# Mutating a minibinder against a Lymphocystivirus CARD protein

The target is a CARD domain-containing protein from Lymphocystivirus.

Target sequence: MAQNLIRIHKIKIIYGGTKCYTLLLEKLQQESLITIEEYISLKTVSLRQIRDSVASLIESLQCEGEDCCRRLITCLKQDNRLRPFFPCTLSRCVKKLAL

Starting binder: SLRRARRRLSRRARRRGRRADRRFLRALRRAARRFRNPANFTAADKRRLARAWNRYERDMDRLGADPLDLFDVLEELGVDPDNHDFMDTIFALD

Here is the predicted structure of the unmutated complex.
Amino acid sequence: MAQNLIRIHKIKIIYGGTKCYTLLLEKLQQESLITIEEYISLKTVSLRQIRDSVASLIESLQCEGEDCCRRLITCLKQDNRLRPFFPCTLSRCVKKLAL
Amino acid sequence: SLRRARRRLSRRARRRGRRADRRFLRALRRAARRFRNPANFTAADKRRLARAWNRYERDMDRLGADPLDLFDVLEELGVDPDNHDFMDTIFALD
Repeated sequence: MAQNLIRIHKIKIIYGGTKCYTLLLEKLQQESLITIEEYISLKTVSLRQIRDSVASLIESLQCEGEDCCRRLITCLKQDNRLRPFFPCTLSRCVKKLAL
Repeated sequence: SLRRARRRLSRRARRRGRRADRRFLRALRRAARRFRNPANFTAADKRRLARAWNRYERDMDRLGADPLDLFDVLEELGVDPDNHDFMDTIFALD
């Protein structure tokens, strides 16, 4: 389940998101996982706040439900600009559960 | 429903989760001590830490348990959680 994958790998996802913060926000807004208002607000956080901002964002998306988590994982794995920042282990479950 | 989800974390699973936490923390403390002088933090130290974290993730997945908040733990150990050299090590596997 995508929610479980986020739970297990949360620290890696937060760390990767911190390293590509602007790219992450752009992709999430494009996919309507965050609103344009959220995007604008999140872009204004200070450098010292970025990791906590990513953590809160990931936790919020995790709480939205399985479909939201699946869409998040798809973004992180399939976007060429984002993919290098996130662990390959996110790939393994999608291949197994095509049904 | 919610009770079935919570029932998956039995007393045995909680004990095994705590044991897995302690095992990982020992490995992390060792790595953090080595990293106090980054020149002494060898490729073998990096591999050992990365494998310990990978095993820990598998343990948490198997048990249905939540992994430790590594950022909080590192702060307690005096390691900057945003230090890329240390953190990239943990995530180097796969």

Every structure here, and every verdict on whether a mutation strengthens, weakens or preserves binding, is computed rather than measured.

## Trial 1: Ala65Trp

The computed verdict on the binder's Ala65Trp variant is detrimental. This loop residue hydrogen-bonds to target Arg7 through its backbone, and tryptophan keeps that bond while binder Asp66 gains packing against the same arginine. These contacts do not explain the setback. The starting design remains the running best.

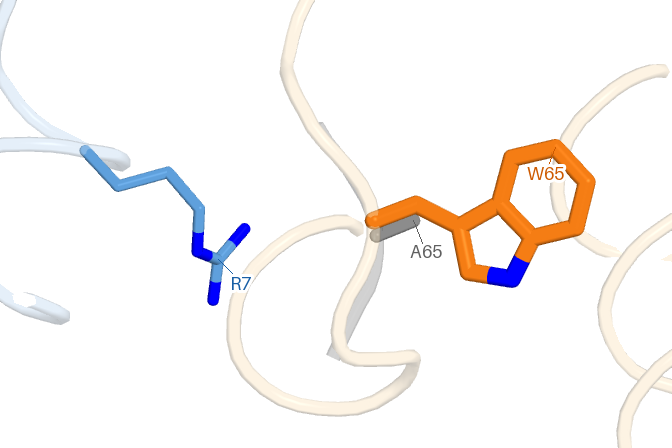
Ala65Trp beside target Arg7, with the old side chain in gray, the new one in orange and the target residue in blue. In every panel, a dashed line is a polar contact in that particular model; only those that persist from model to model count as bonds in the text.

## Trial 2: Asp66Pro

The Asp66Pro variant is predicted to be a weaker binder than the running best. In the same loop, Asp66 forms a salt bridge with target Arg7, whereas proline only rests against it. Binder Glu57 gains packing on target His9, but that apparently cannot replace the charge pair. Asp66 stays.

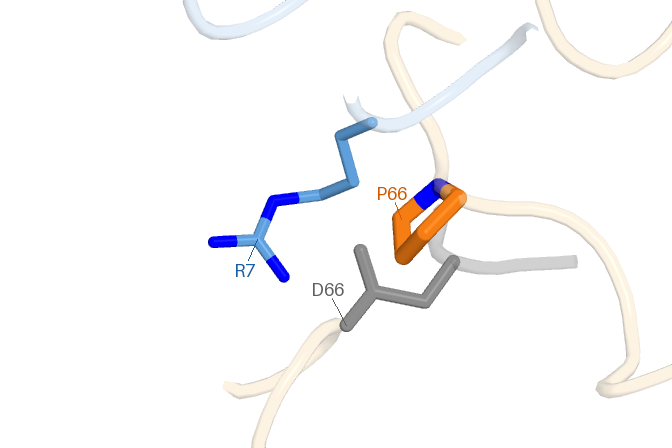
Asp66Pro beside target Arg7.

## Trial 3: Asn83Asp

Per the model, Asn83Asp probably leaves affinity for the target about the same. Both side chains merely graze target Tyr15 from a binder loop, so the added charge seems to have little to act on. The mutation is not kept.

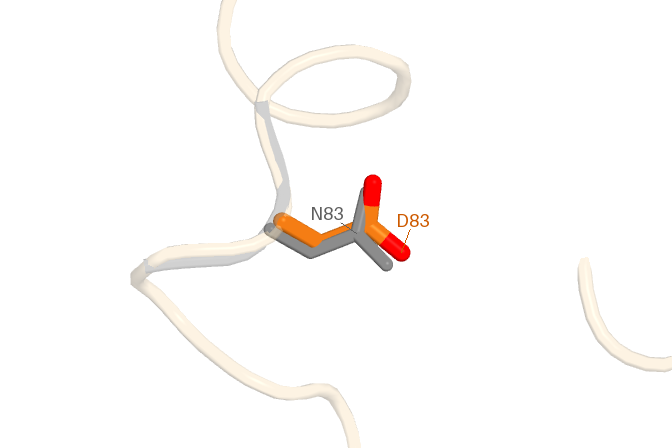
Asn83Asp, with no target residue near enough to draw.

## Trial 4: His84Thr

Against the target, His84Thr is expected to make for an essentially unchanged binder. His84, in helix 5, lies against target Tyr15 and Lys19, which the shorter threonine hardly reaches. That side-chain packing therefore appears to contribute little. The running best keeps histidine.

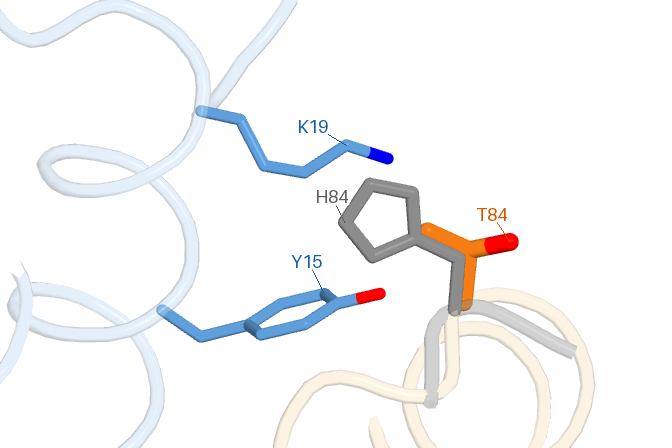
His84Thr with target Tyr15 and Lys19.

## Trial 5: Met87Pro

Given Met87Pro, the model expects diminished binding. Either residue packs against target Tyr15, but binder Leu70 loses its contact with target Ile11, and binder Pro81 its contact with target Arg51. Proline lacks the backbone NH that helps hold a helix together, so it may distort helix 5 and shift neighbouring segments. Met87 stays.

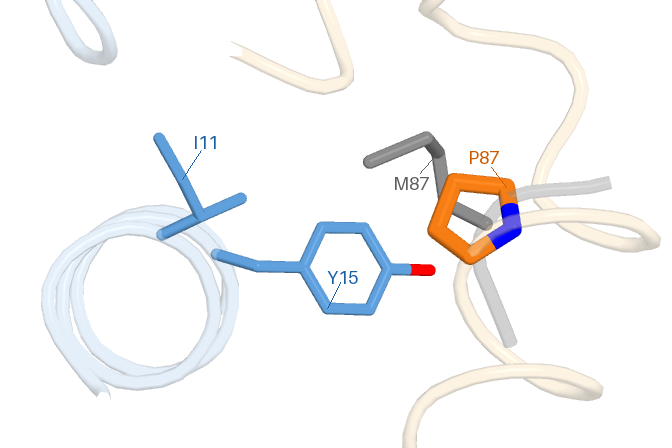
Met87Pro with target Ile11 and Tyr15.

## Trial 6: Phe91Leu

For the Phe91Leu variant, the predicted strength of binding grows. Phe91, in helix 5, sits against target Ile11, Lys12 and Tyr15, and leucine keeps the latter two. Binder Trp53 now meets target Ile11, and binder Asn54 hydrogen-bonds to target Lys12. A smaller, still hydrophobic side chain plausibly lets helix 3 settle against this patch. The variant becomes the running best.

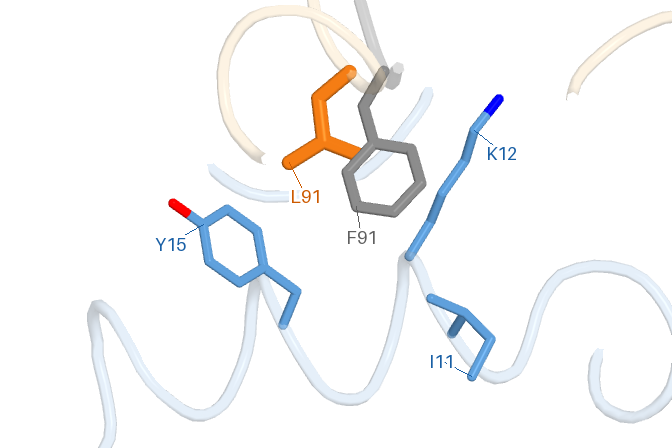
Phe91Leu with target Ile11, Lys12 and Tyr15.

## Trial 7: Pro81Asn

The computed verdict on Pro81Asn is strongly detrimental. Pro81 leans on target Arg51 from a loop, but the variant cannot be placed reliably on the target, so its contacts are unknown. Proline's rigid ring may hold the loop in a shape that the more flexible asparagine cannot maintain. Pro81 stays.

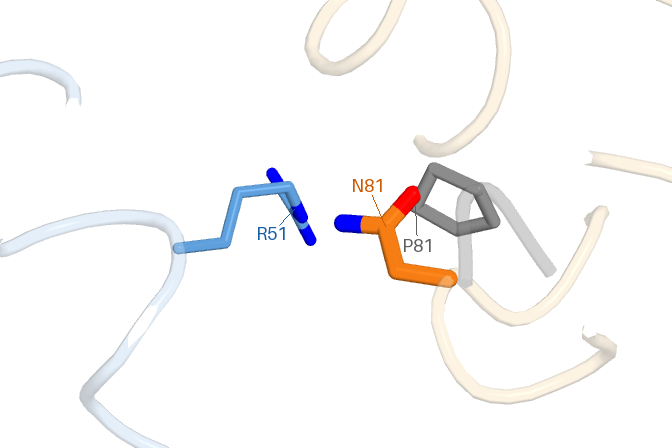
Pro81Asn near target Arg51, with the variant overlaid on the earlier design's pose.

## Trial 8: Phe71Tyr

The Phe71Tyr variant is modelled as a weaker binder than the running best. Phe71, in helix 4, touches target Ile11, Ile14, Tyr15 and Arg51, and tyrosine keeps all but Tyr15. Binder Leu93 picks up that contact, while binder Asn54 loses its hydrogen bond to target Lys12. The added hydroxyl may sit poorly on this largely nonpolar patch and nudge the binder aside. Phe71 stays.

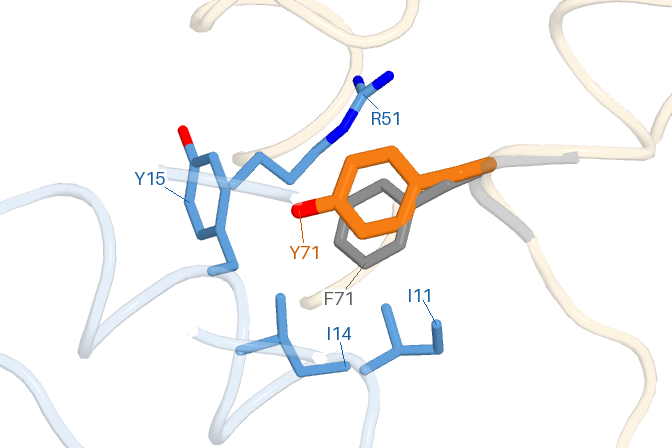
Phe71Tyr with target Ile11, Ile14, Tyr15 and Arg51.

## Trial 9: Leu93Asp

Per the model, Leu93Asp probably boosts affinity for the target. Leu93, in the binder's C-terminal tail, has no lasting target contact. Aspartate packs against target Cys88 and hydrogen-bonds to its backbone, a natural role for a short carboxylate. This new anchor seems to outweigh the contact lost between binder Phe71 and target Tyr15. Leu93Asp joins Phe91Leu in the running best.

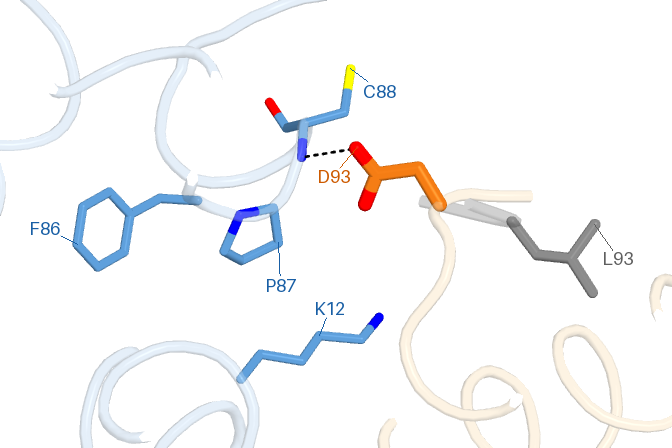
Leu93Asp with target Lys12, Phe86, Pro87 and Cys88.

## Trial 10: Glu57Arg

Against the target, Glu57Arg is predicted to make for a far worse binder. From helix 3, Glu57 packs against target Ile8 and Lys12, hydrogen-bonds to target His9 and forms a salt bridge with that lysine. With arginine, no trustworthy bound arrangement emerges. A likely cause is that reversing the charge turns attraction to the lysine into repulsion. The mutation is dropped.

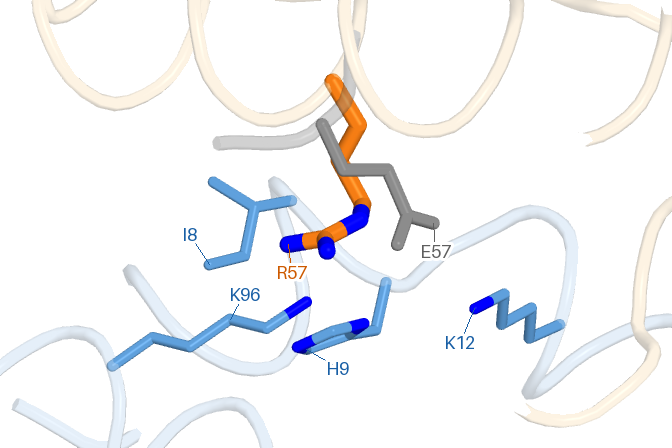
Glu57Arg with target Ile8, His9, Lys12 and Lys96.

## Trial 11: Asp85Glu

Given Asp85Glu, the model expects practically unaltered binding. Neither residue makes a stable target contact from this spot in helix 5, and the swap only lengthens the side chain while keeping its charge. The running best keeps Asp85.

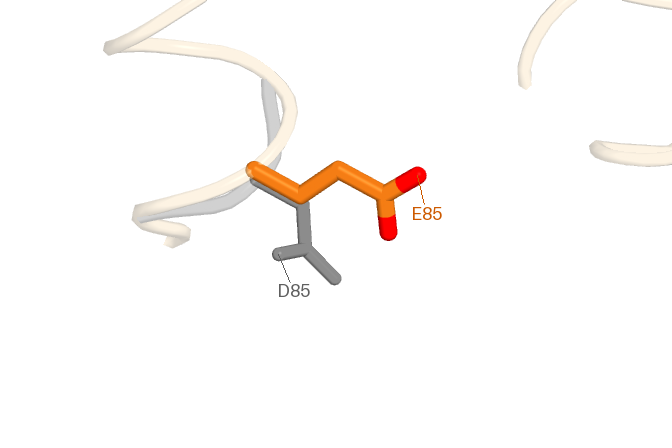
Asp85Glu, with no target residue close enough to show.

## Trial 12: Trp53Asp

For the Trp53Asp variant, the predicted strength of binding shrinks sharply. Trp53, in helix 3, covers target Ile11, whereas aspartate forms a salt bridge with target Lys12. Binder Asn54 loses its hydrogen bond to that lysine, binder Glu57 its packing on it, and binder Asp61 its hydrogen bond to target Asn4.

New packing of binder Glu57 on target His9 and binder Phe71 on target Tyr15 does not compensate. An extra charge pair seems a poor trade for hydrophobic cover and an established polar network. Trp53 stays.

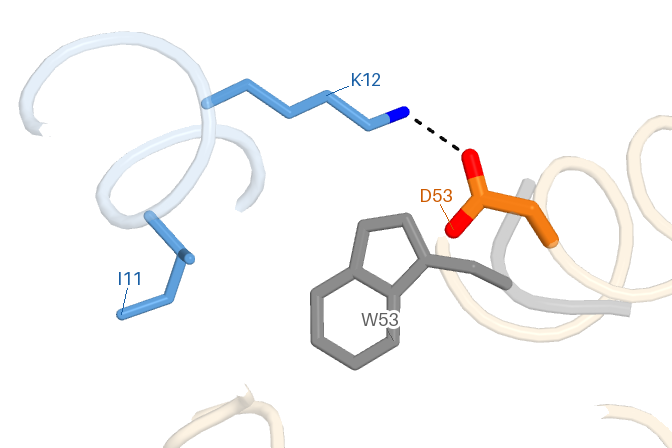
Trp53Asp with target Ile11 and Lys12.

## Trial 13: Glu57Gln

The computed verdict on Glu57Gln is strongly detrimental. Glutamine gives up all of glutamate's contacts, including those with target His9 and Lys12, for a hydrogen bond to the backbone of target Ile8. Elsewhere, binder His84 gains packing on target Lys19. Since glutamine is about the size of glutamate but neutral, the negative charge probably matters. The mutation is dropped.

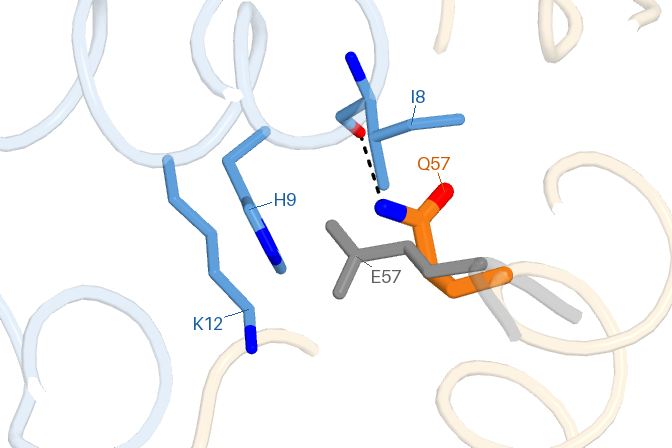
Glu57Gln with target Ile8, His9 and Lys12.

## Trial 14: Glu57Val

The Glu57Val variant is predicted to bind more weakly than the running best. Valine still touches target Ile8 but offers neither a hydrogen bond to target His9 nor a salt bridge to target Lys12, which again points to the carboxylate. The contacts do not settle why valine costs less than glutamine. Glu57 stays.

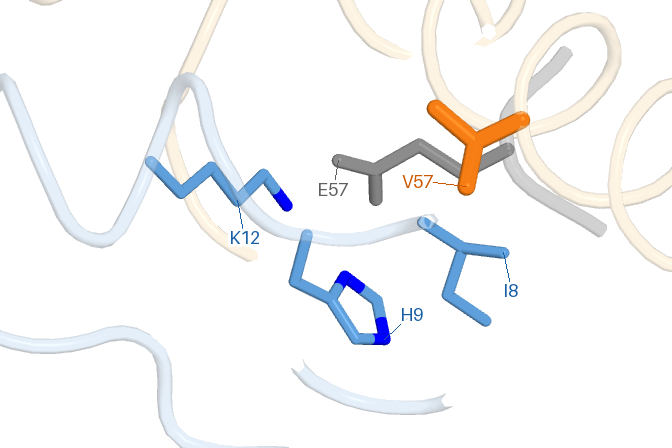
Glu57Val with target Ile8, His9 and Lys12.

## Trial 15: Phe71Ile

Per the model, Phe71Ile probably lowers affinity by a large margin. Isoleucine keeps target Ile11 and Arg51 but exchanges target Ile14 for Tyr15. Target Arg51 loses both its salt bridge with binder Glu75 and its packing with binder Pro81, and a hydrogen bond to target Tyr15 moves from the backbone of binder His84 to that of Pro81. The shorter, branched side chain apparently cannot fill the ring's place, so its surroundings rearrange. Phe71 stays.

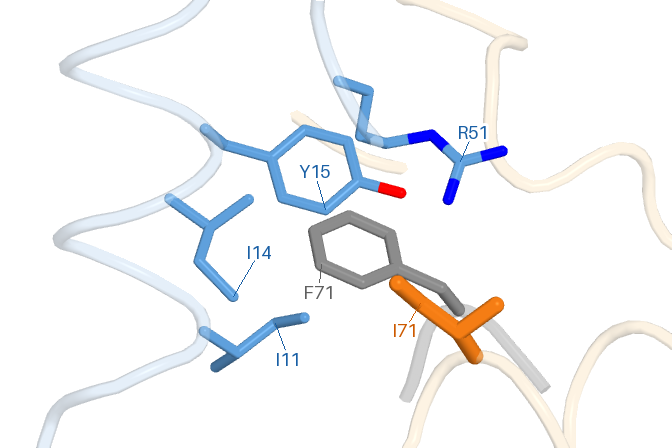
Phe71Ile with target Ile11, Ile14, Tyr15 and Arg51.

## Trial 16: Ile90Val

Against the target, Ile90Val is expected to make for a better binder. Neither side chain touches the target consistently from this position in helix 5, so the contacts leave the gain unexplained. The mutation is carried forward.

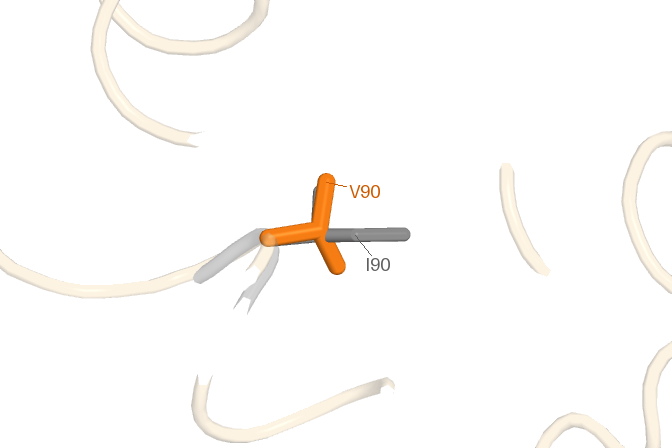
Ile90Val, with no target residue near enough to draw.

## Phe91Leu, Leu93Asp and Ile90Val together

The overall best design carries these three mutations. It is predicted to bind far better than the start, and its interface is modelled with confidence.

Final binder: SLRRARRRLSRRARRRGRRADRRFLRALRRAARRFRNPANFTAADKRRLARAWNRYERDMDRLGADPLDLFDVLEELGVDPDNHDFMDTVLADD

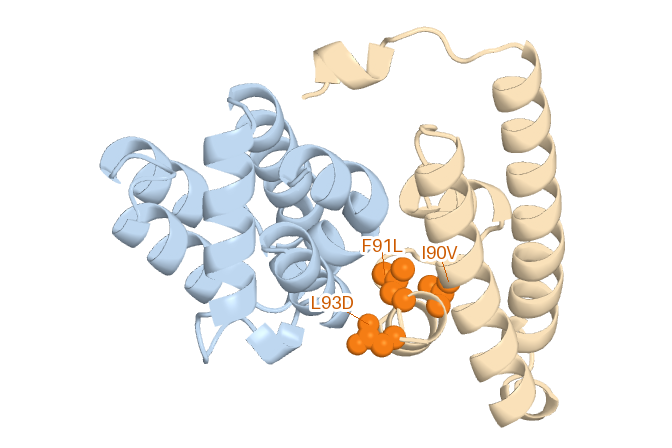
The whole final complex, with the target in pale blue, the binder in pale orange and the side chains that differ from the start as orange spheres.

## What this target wants from a binder

The predictions favor hydrophobic cover for target Ile11, Ile14 and Tyr15. The binder supplies it with aromatic Trp53 and Phe71, together with Leu70, Met87 and Leu91. Shape appears to matter: position 71 prefers phenylalanine to tyrosine or isoleucine, whereas position 91 prefers leucine to phenylalanine.

Around that patch, they favor acidic side chains facing the target's basic ones. The best-supported pairs are binder Glu57 with target Lys12 and His9, and binder Asp66 with target Arg7. Binder Glu75 and Asp82 also pair with target Arg51, and binder Asp88 with target Lys19, though no trial tests them directly. The predictions also favor binder Asp93, which reaches the backbone of target Cys88, and binder Val90, for reasons the contacts do not reveal.

They disfavor neutralizing or reversing the charge at binder position 57, trading Trp53 for aspartate, and placing tryptophan at 65. Proline depends on its setting: the models favor keeping it at binder position 81 and avoiding it at 66 and 87.